# Side-chain swaps in a minibinder against AP complex subunit sigma

Our target was AP complex subunit sigma from Hamiltosporidium.

Target sequence: MILKILGFNRKKEIRITRTYFKISIDDKTIIKEILLLKEPDKIIKKEKFTILFEKFASIILCFVVDNSENLFYISNAMNTFVIVLDKYFKRVCELNLIYSFDKVHYLLDNYICNGKVIETDEITILNKMNIFQEKILNEKY

Starting binder sequence: PPHYLTEKKKRIVINDTVSFFKKNGYSEETIEKARKAFEKLLKSGKKFTYYEFRQEILKQAFGVN

Computed backbone of the complex, before any changes:
Amino acid sequence: MILKILGFNRKKEIRITRTYFKISIDDKTIIKEILLLKEPDKIIKKEKFTILFEKFASIILCFVVDNSENLFYISNAMNTFVIVLDKYFKRVCELNLIYSFDKVHYLLDNYICNGKVIETDEITILNKMNIFQEKILNEKY
Amino acid sequence: PPHYLTEKKKRIVINDTVSFFKKNGYSEETIEKARKAFEKLLKSGKKFTYYEFRQEILKQAFGVN
Repeated sequence: MILKILGFNRKKEIRITRTYFKISIDDKTIIKEILLLKEPDKIIKKEKFTILFEKFASIILCFVVDNSENLFYISNAMNTFVIVLDKYFKRVCELNLIYSFDKVHYLLDNYICNGKVIETDEITILNKMNIFQEKILNEKY
Repeated sequence: PPHYLTEKKKRIVINDTVSFFKKNGYSEETIEKARKAFEKLLKSGKKFTYYEFRQEILKQAFGVN
């Protein structure tokens, strides 16, 4: 299962955070450990969980998963996140993650449910982002 | 014509924003900055669309200033 998703910049400022299940270390510890690595060693294995991370839109994107997960599938889920956001924003940047943070979380809702990937088709995910957010805004404000 | 928010709708926006931050584990500092931005914008008496109001709150909450 995916336990946590975290996105932060080099100044340690959080841009994306989503917790599906509680884990034994906090976000600051995760950030410190990733930033201490000199090379993009995209995996940190811990006793009870594994941290996958990669650079994206001038931030570091991190998926924390339990040790039972297939890391190839998790890497694909991370790629889906990046690809769909990049297509939606037409070259996603950090300011997009700040000012459209709700769109980012809506993307997660479209293909990850309670730490499990439920959709793999990028076109389906992207179409849902374009449609549902506009309907919600028109009805509420 | 611009769709300006009423005070009632401005309060819905900040409440939704804070609830979203809490649900997803954003820091108390981020939430506090959002609330302070809301109070300042409400006191200003200026008219805002949804996107303008939301962007000003998020600018302060995430420290873009």

Every structure and outcome here was predicted by computer rather than measured.

1. We began with V13M/Y26L, which, according to the structural model, sharply decreased binding. In the starting design, our first incumbent, V13 on helix 1 rested against the target's Y141, while Y26, in a loop, touched target T17 and hydrogen-bonded to target H105. Leucine cannot make that bond, and methionine needs more room than valine. But the mutant could not be placed reliably on the target, and neither swap could be singled out.

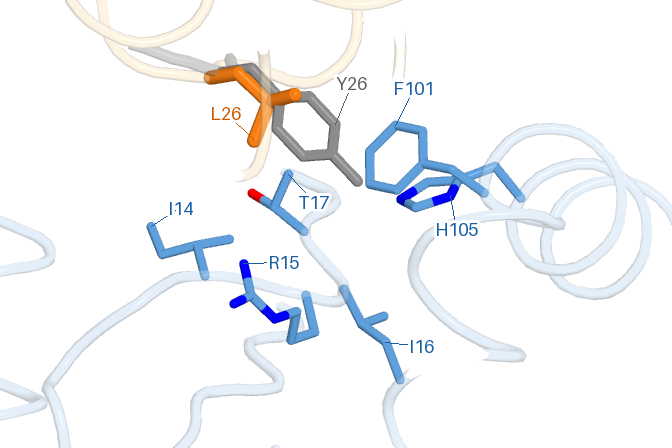
Y26L near target I14, R15, I16, T17, F101 and H105, with the old side chain gray, the new one orange and target residues blue. Only one of the repeated predictions is pictured each time, with dashes for its possible hydrogen bonds; the discussion ignores those that don't recur across predictions.

2. The I12V mutant was predicted to perform on par with the incumbent. I12, on helix 1, had leaned against the target's last two residues, K140 and Y141. The shorter valine only grazed them, and binder K9 lost its packing against Y141 too. Those contacts seemed to contribute little, and we kept the starting design.

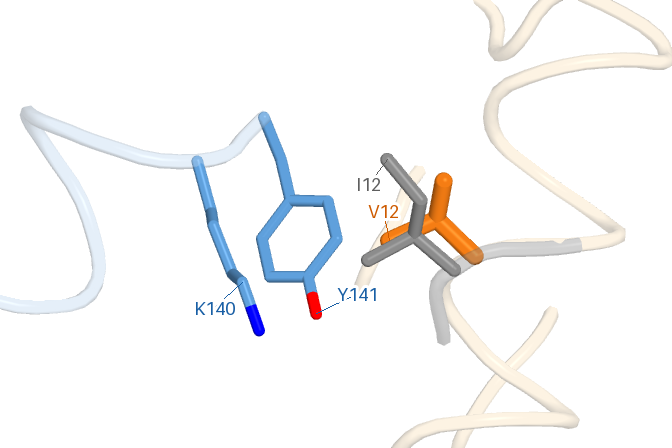
I12V beside target K140 and Y141.

3. For Y50H/Q55L, predicted affinity fell. Both swaps were on helix 3, where Y50 had met target L137 and Y141, and Q55 had met target Y99. Histidine offered a smaller, more polar ring, and leucine replaced an amide with branched hydrocarbon. With no dependable model of the complex, the cause remained open, and the incumbent stayed.

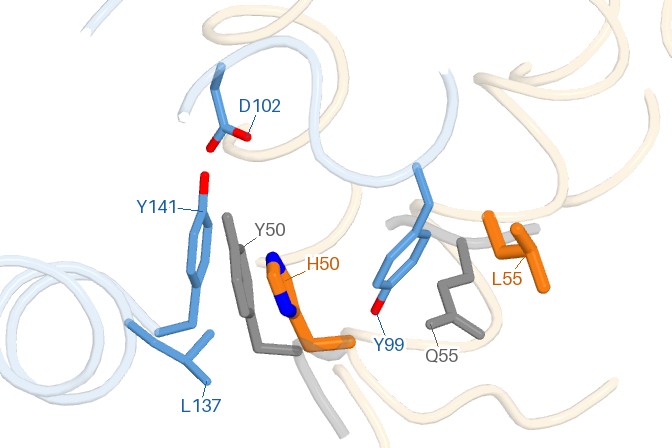
Y50H/Q55L with target Y99, D102, L137 and Y141.

4. Now, when it came to Q55N, modelled binding got better. Asparagine kept the amide on a side chain one carbon shorter and still lay against target Y99, while binder F62 gained contact with target F101. Perhaps the shorter residue let helix 3 settle more snugly. This mutant became the incumbent.

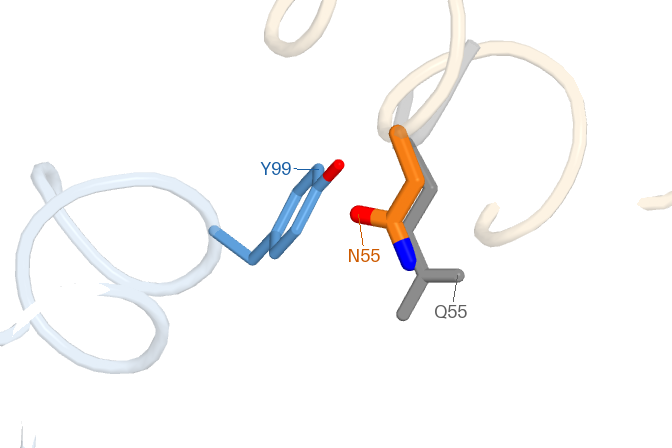
Q55N beside target Y99.

5. L5M/K9R yielded a binder expected to grip the target less firmly. L5, in the opening loop, had brushed target Y141, whereas methionine found no lasting contact. K9, on helix 1, had skimmed target K140 and Y141, and arginine added only a glancing touch on target E139. Such faint contacts did not explain the loss. We kept neither swap.

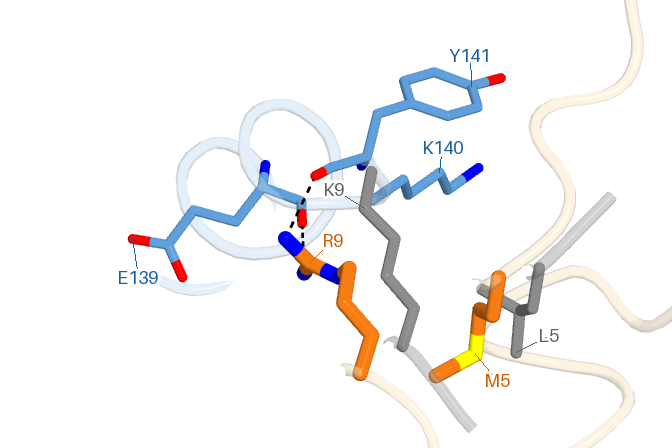
L5M/K9R near target E139, K140 and Y141.

6. Predicted affinity for F20I/L58V went up substantially. On helix 1, F20 had contacted target F101, D102 and H105, and isoleucine retained F101 and H105. On helix 3, L58 had contacted target Y99 and F101, and valine reached target I98 as well. Smaller hydrophobic side chains may have let both helices fit more closely around F101, though we could not divide the credit. Both swaps joined Q55N in the incumbent.

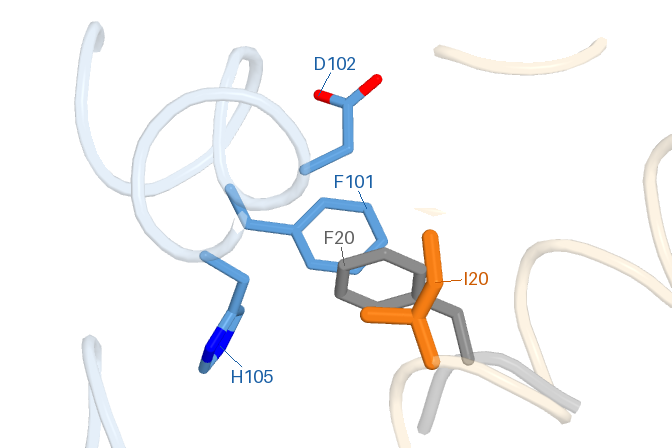
F20I with target F101, D102 and H105.

7. According to the structural model, K9Y/K23P greatly decreased binding. K9 had rested on target Y141 and K23 had just reached target D109, but the mutant had no trustworthy bound arrangement. Proline was a plausible culprit, since it lacks the backbone hydrogen that would help hold helix 1 together, although the bulky tyrosine could also have contributed. The incumbent stood.

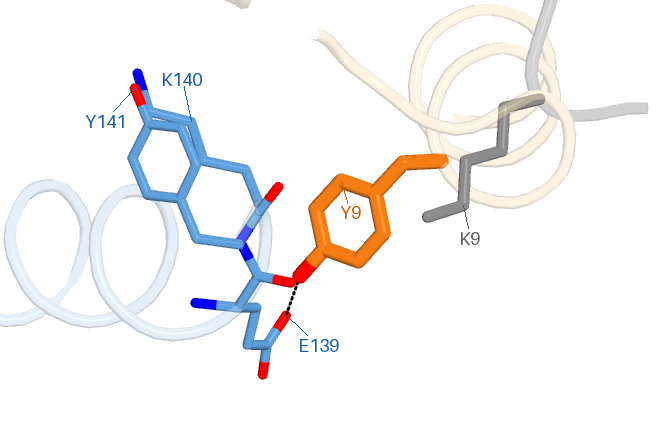
K9Y near target E139, K140 and Y141.

8. The Y26F/F62I mutant performed far worse than the incumbent in the prediction. Y26 had hydrogen-bonded to target H105 and the backbone of target T17. F62, on helix 3, had nestled against target R15, I98 and F101, with its backbone bonded to R15. The binder now sat differently, and neither new residue held a consistent contact. Losing the hydroxyl at 26, the ring at 62, or both may have dislodged it. We dropped the pair.

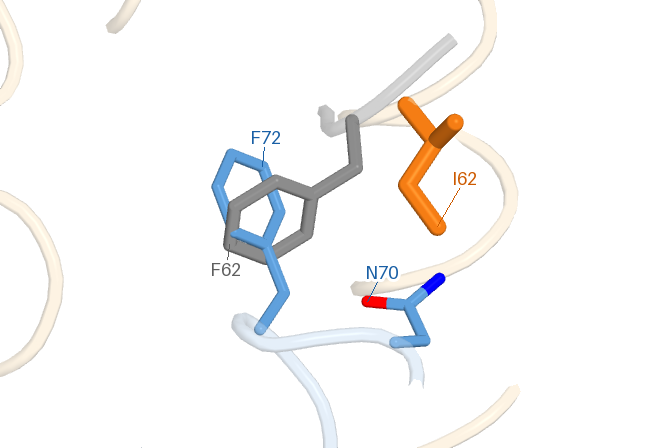
F62I with target N70 and F72, the old binder superimposed on the new pose.

9. For H3K/T17I, computed affinity rose. H3, in the opening loop, had no regular partner, whereas lysine hydrogen-bonded to the backbone of target Y141. The binder's own T17, on helix 1, had touched target F101, and isoleucine did so with a wholly nonpolar side chain. Either the new bond or the better match to an aromatic ring could have helped. We carried both swaps forward.

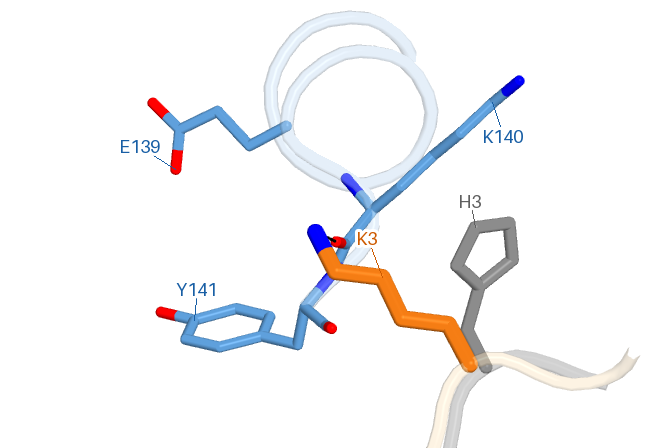
H3K near target E139, K140 and Y141.

10. When it came to N24Q/R54Q, predicted binding got much worse. N24, on helix 1, had hydrogen-bonded to target R18 and H105. R54, on helix 3, had formed a salt bridge with target D102 and a hydrogen bond to the backbone of target Y99. Glutamine lengthened the first side chain and neutralized the second, so either set of bonds may have suffered. No convincing complex emerged, and the incumbent remained.

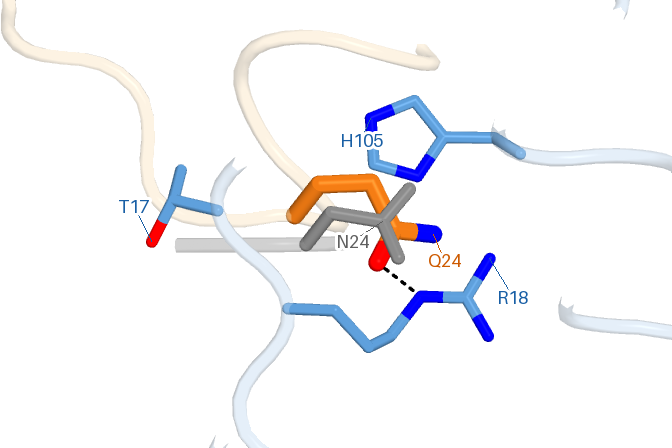
N24Q with target T17, R18 and H105.

11. I12K/Y51K gave a binder predicted to grip about as firmly as the incumbent. I12 by now had no stable contact, while lysine reached target K140 and Y141, bringing two positive charges close together. On helix 3, position 51 lost its light touch on target Q133, and binder K3 also lost its bond to Y141. Gains and costs may have cancelled, or all been small. Neither swap was retained.

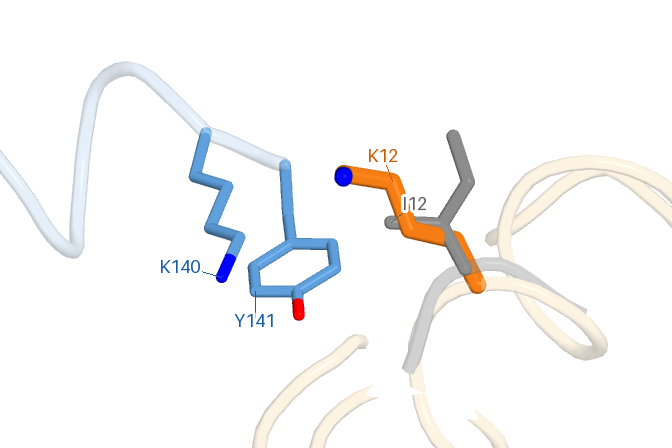
I12K beside target K140 and Y141.

12. Predicted affinity for N24D/Y50E went down steeply. Aspartate might have looked suitable beside target R18, but it removed the hydrogen-bond donor from an amide that had engaged both R18 and target H105. Glutamate, meanwhile, put a charge where an aromatic ring had met target Y141. The mutant's placement was too uncertain to distinguish these possible causes, and we set it aside.

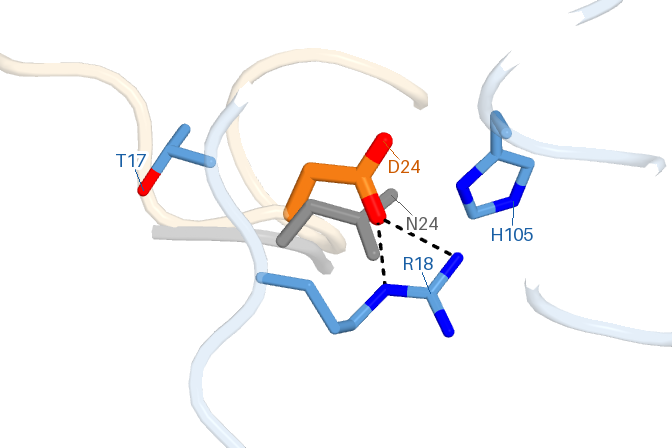
N24D with target T17, R18 and H105.

13. In the structural model, K9I/Y26F left binding essentially unaffected. Isoleucine made fuller contact with target Y141 than lysine had. F26 gave up the hydrogen bond to target H105 but lay against target I14, R15, T17 and H105. Elsewhere, binder K3 lost its bond to Y141, and binder I20 drew away from target D102 and H105. The hydroxyl thus appeared dispensable here, which cast suspicion on F62I in mutant 8. The incumbent was unchanged.

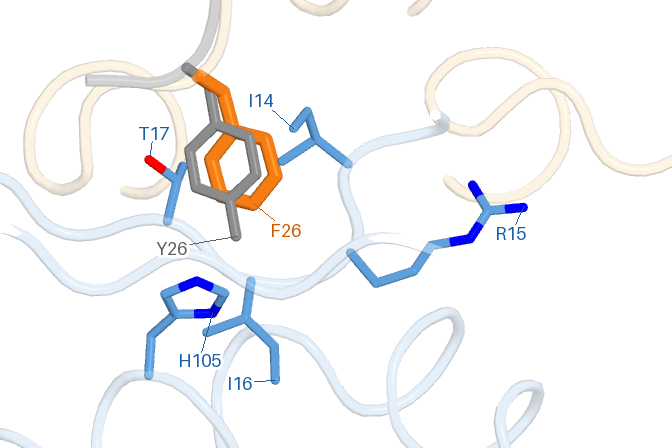
Y26F among target I14, R15, I16, T17 and H105.

14. The D16F/F62A mutant was computed to perform far worse than the incumbent. Alanine kept the backbone bond to target R15 and contact with target I98, but lost the ring's packing against R15 and target F101. On helix 1, D16 had grazed target Y141, whereas phenylalanine met target E134 and I136. Other contacts shifted too, with gains at target L137 and E139 and losses at target R18, H105 and Y141. The result again suggested that F62 mattered, without isolating it, and we discarded both swaps.

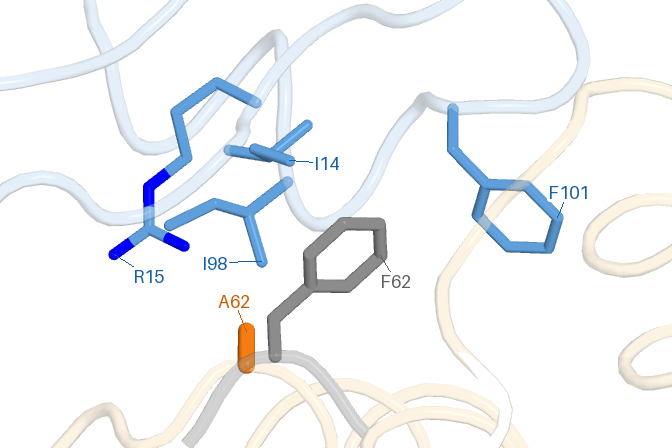
F62A with target I14, R15, I98 and F101.

15. For Y51F, predicted affinity stayed about level. Removing the hydroxyl traded a marginal contact with target Q133 for packing against target L137. Phenylalanine and leucine were a reasonable hydrophobic match, but it brought no clear benefit, so Y51 stayed.

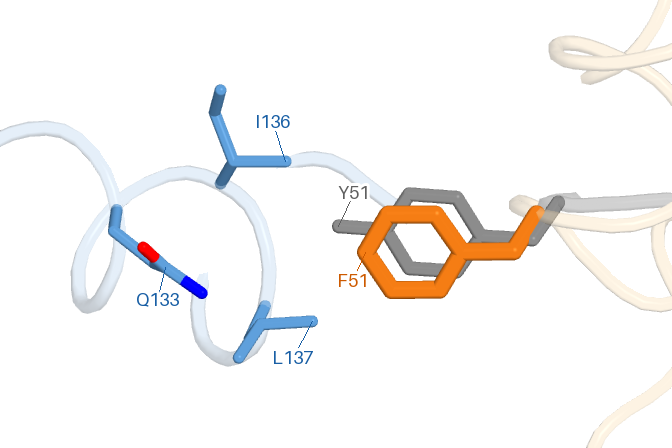
Y51F near target Q133, I136 and L137.

16. Now, with R54G, modelled binding got far worse. Glycine had no side chain to bridge to target D102 or bond to the backbone of target Y99, and the binder found no reliable position. This lone swap showed that the prediction depended on R54, probably through those bonds, although glycine could also have loosened helix 3. We kept the arginine.

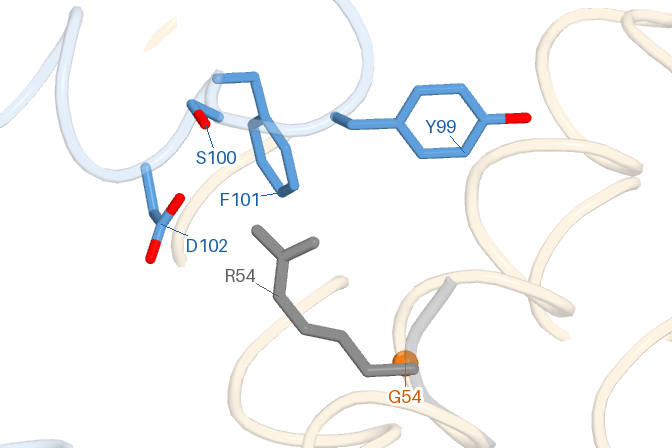
R54G with target Y99, S100, F101 and D102, the mutant superimposed on the earlier design's pose.

The best design overall was therefore mutant 9, carrying H3K/T17I/F20I/Q55N/L58V. It was predicted to bind far better than the start, with a confidently modelled interface.

Final binder sequence: PPKYLTEKKKRIVINDIVSIFKKNGYSEETIEKARKAFEKLLKSGKKFTYYEFRNEIVKQAFGVN

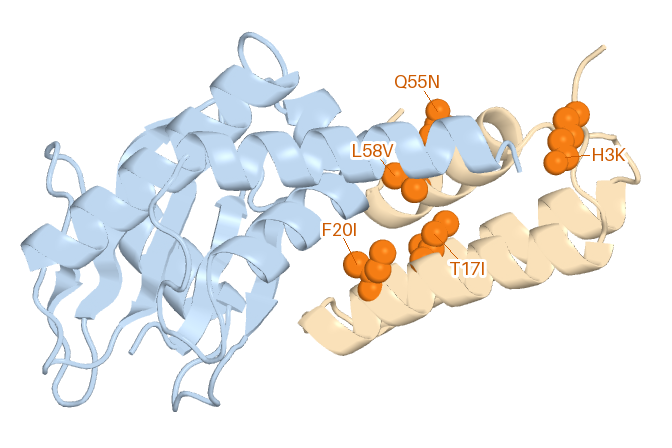
The final complex, with the target pale blue, the binder pale orange and side chains that differ from the start as orange spheres.

So what did this target want? The predictions favored a close hydrophobic fit around its I98, Y99 and F101. The binder supplied compact, branched side chains at I17, I20 and V58, aromatic rings at F21 and F62, and further packing from K59 and V64. The branched residues all arrived in paired swaps, so only the short amide of N55, beside target Y99, improved the prediction in isolation.

Around that patch, the favored design used R54 to engage target D102 and the Y99 backbone, N24 to bond with target R18 and H105, and K23 to pair with target D109. An aromatic ring at binder position 26 covered target T17 and H105, apparently with or without its hydroxyl. Extra packing toward the target's C-terminal end, from binder positions 9, 12 or 51, brought no clear gain.

Above all, the predictions argued against removing R54. With less certainty, because the swaps came in pairs, they also disfavored shrinking the binder's F62, altering N24, replacing Y26 with leucine, making Y50 more polar or putting proline in helix 1.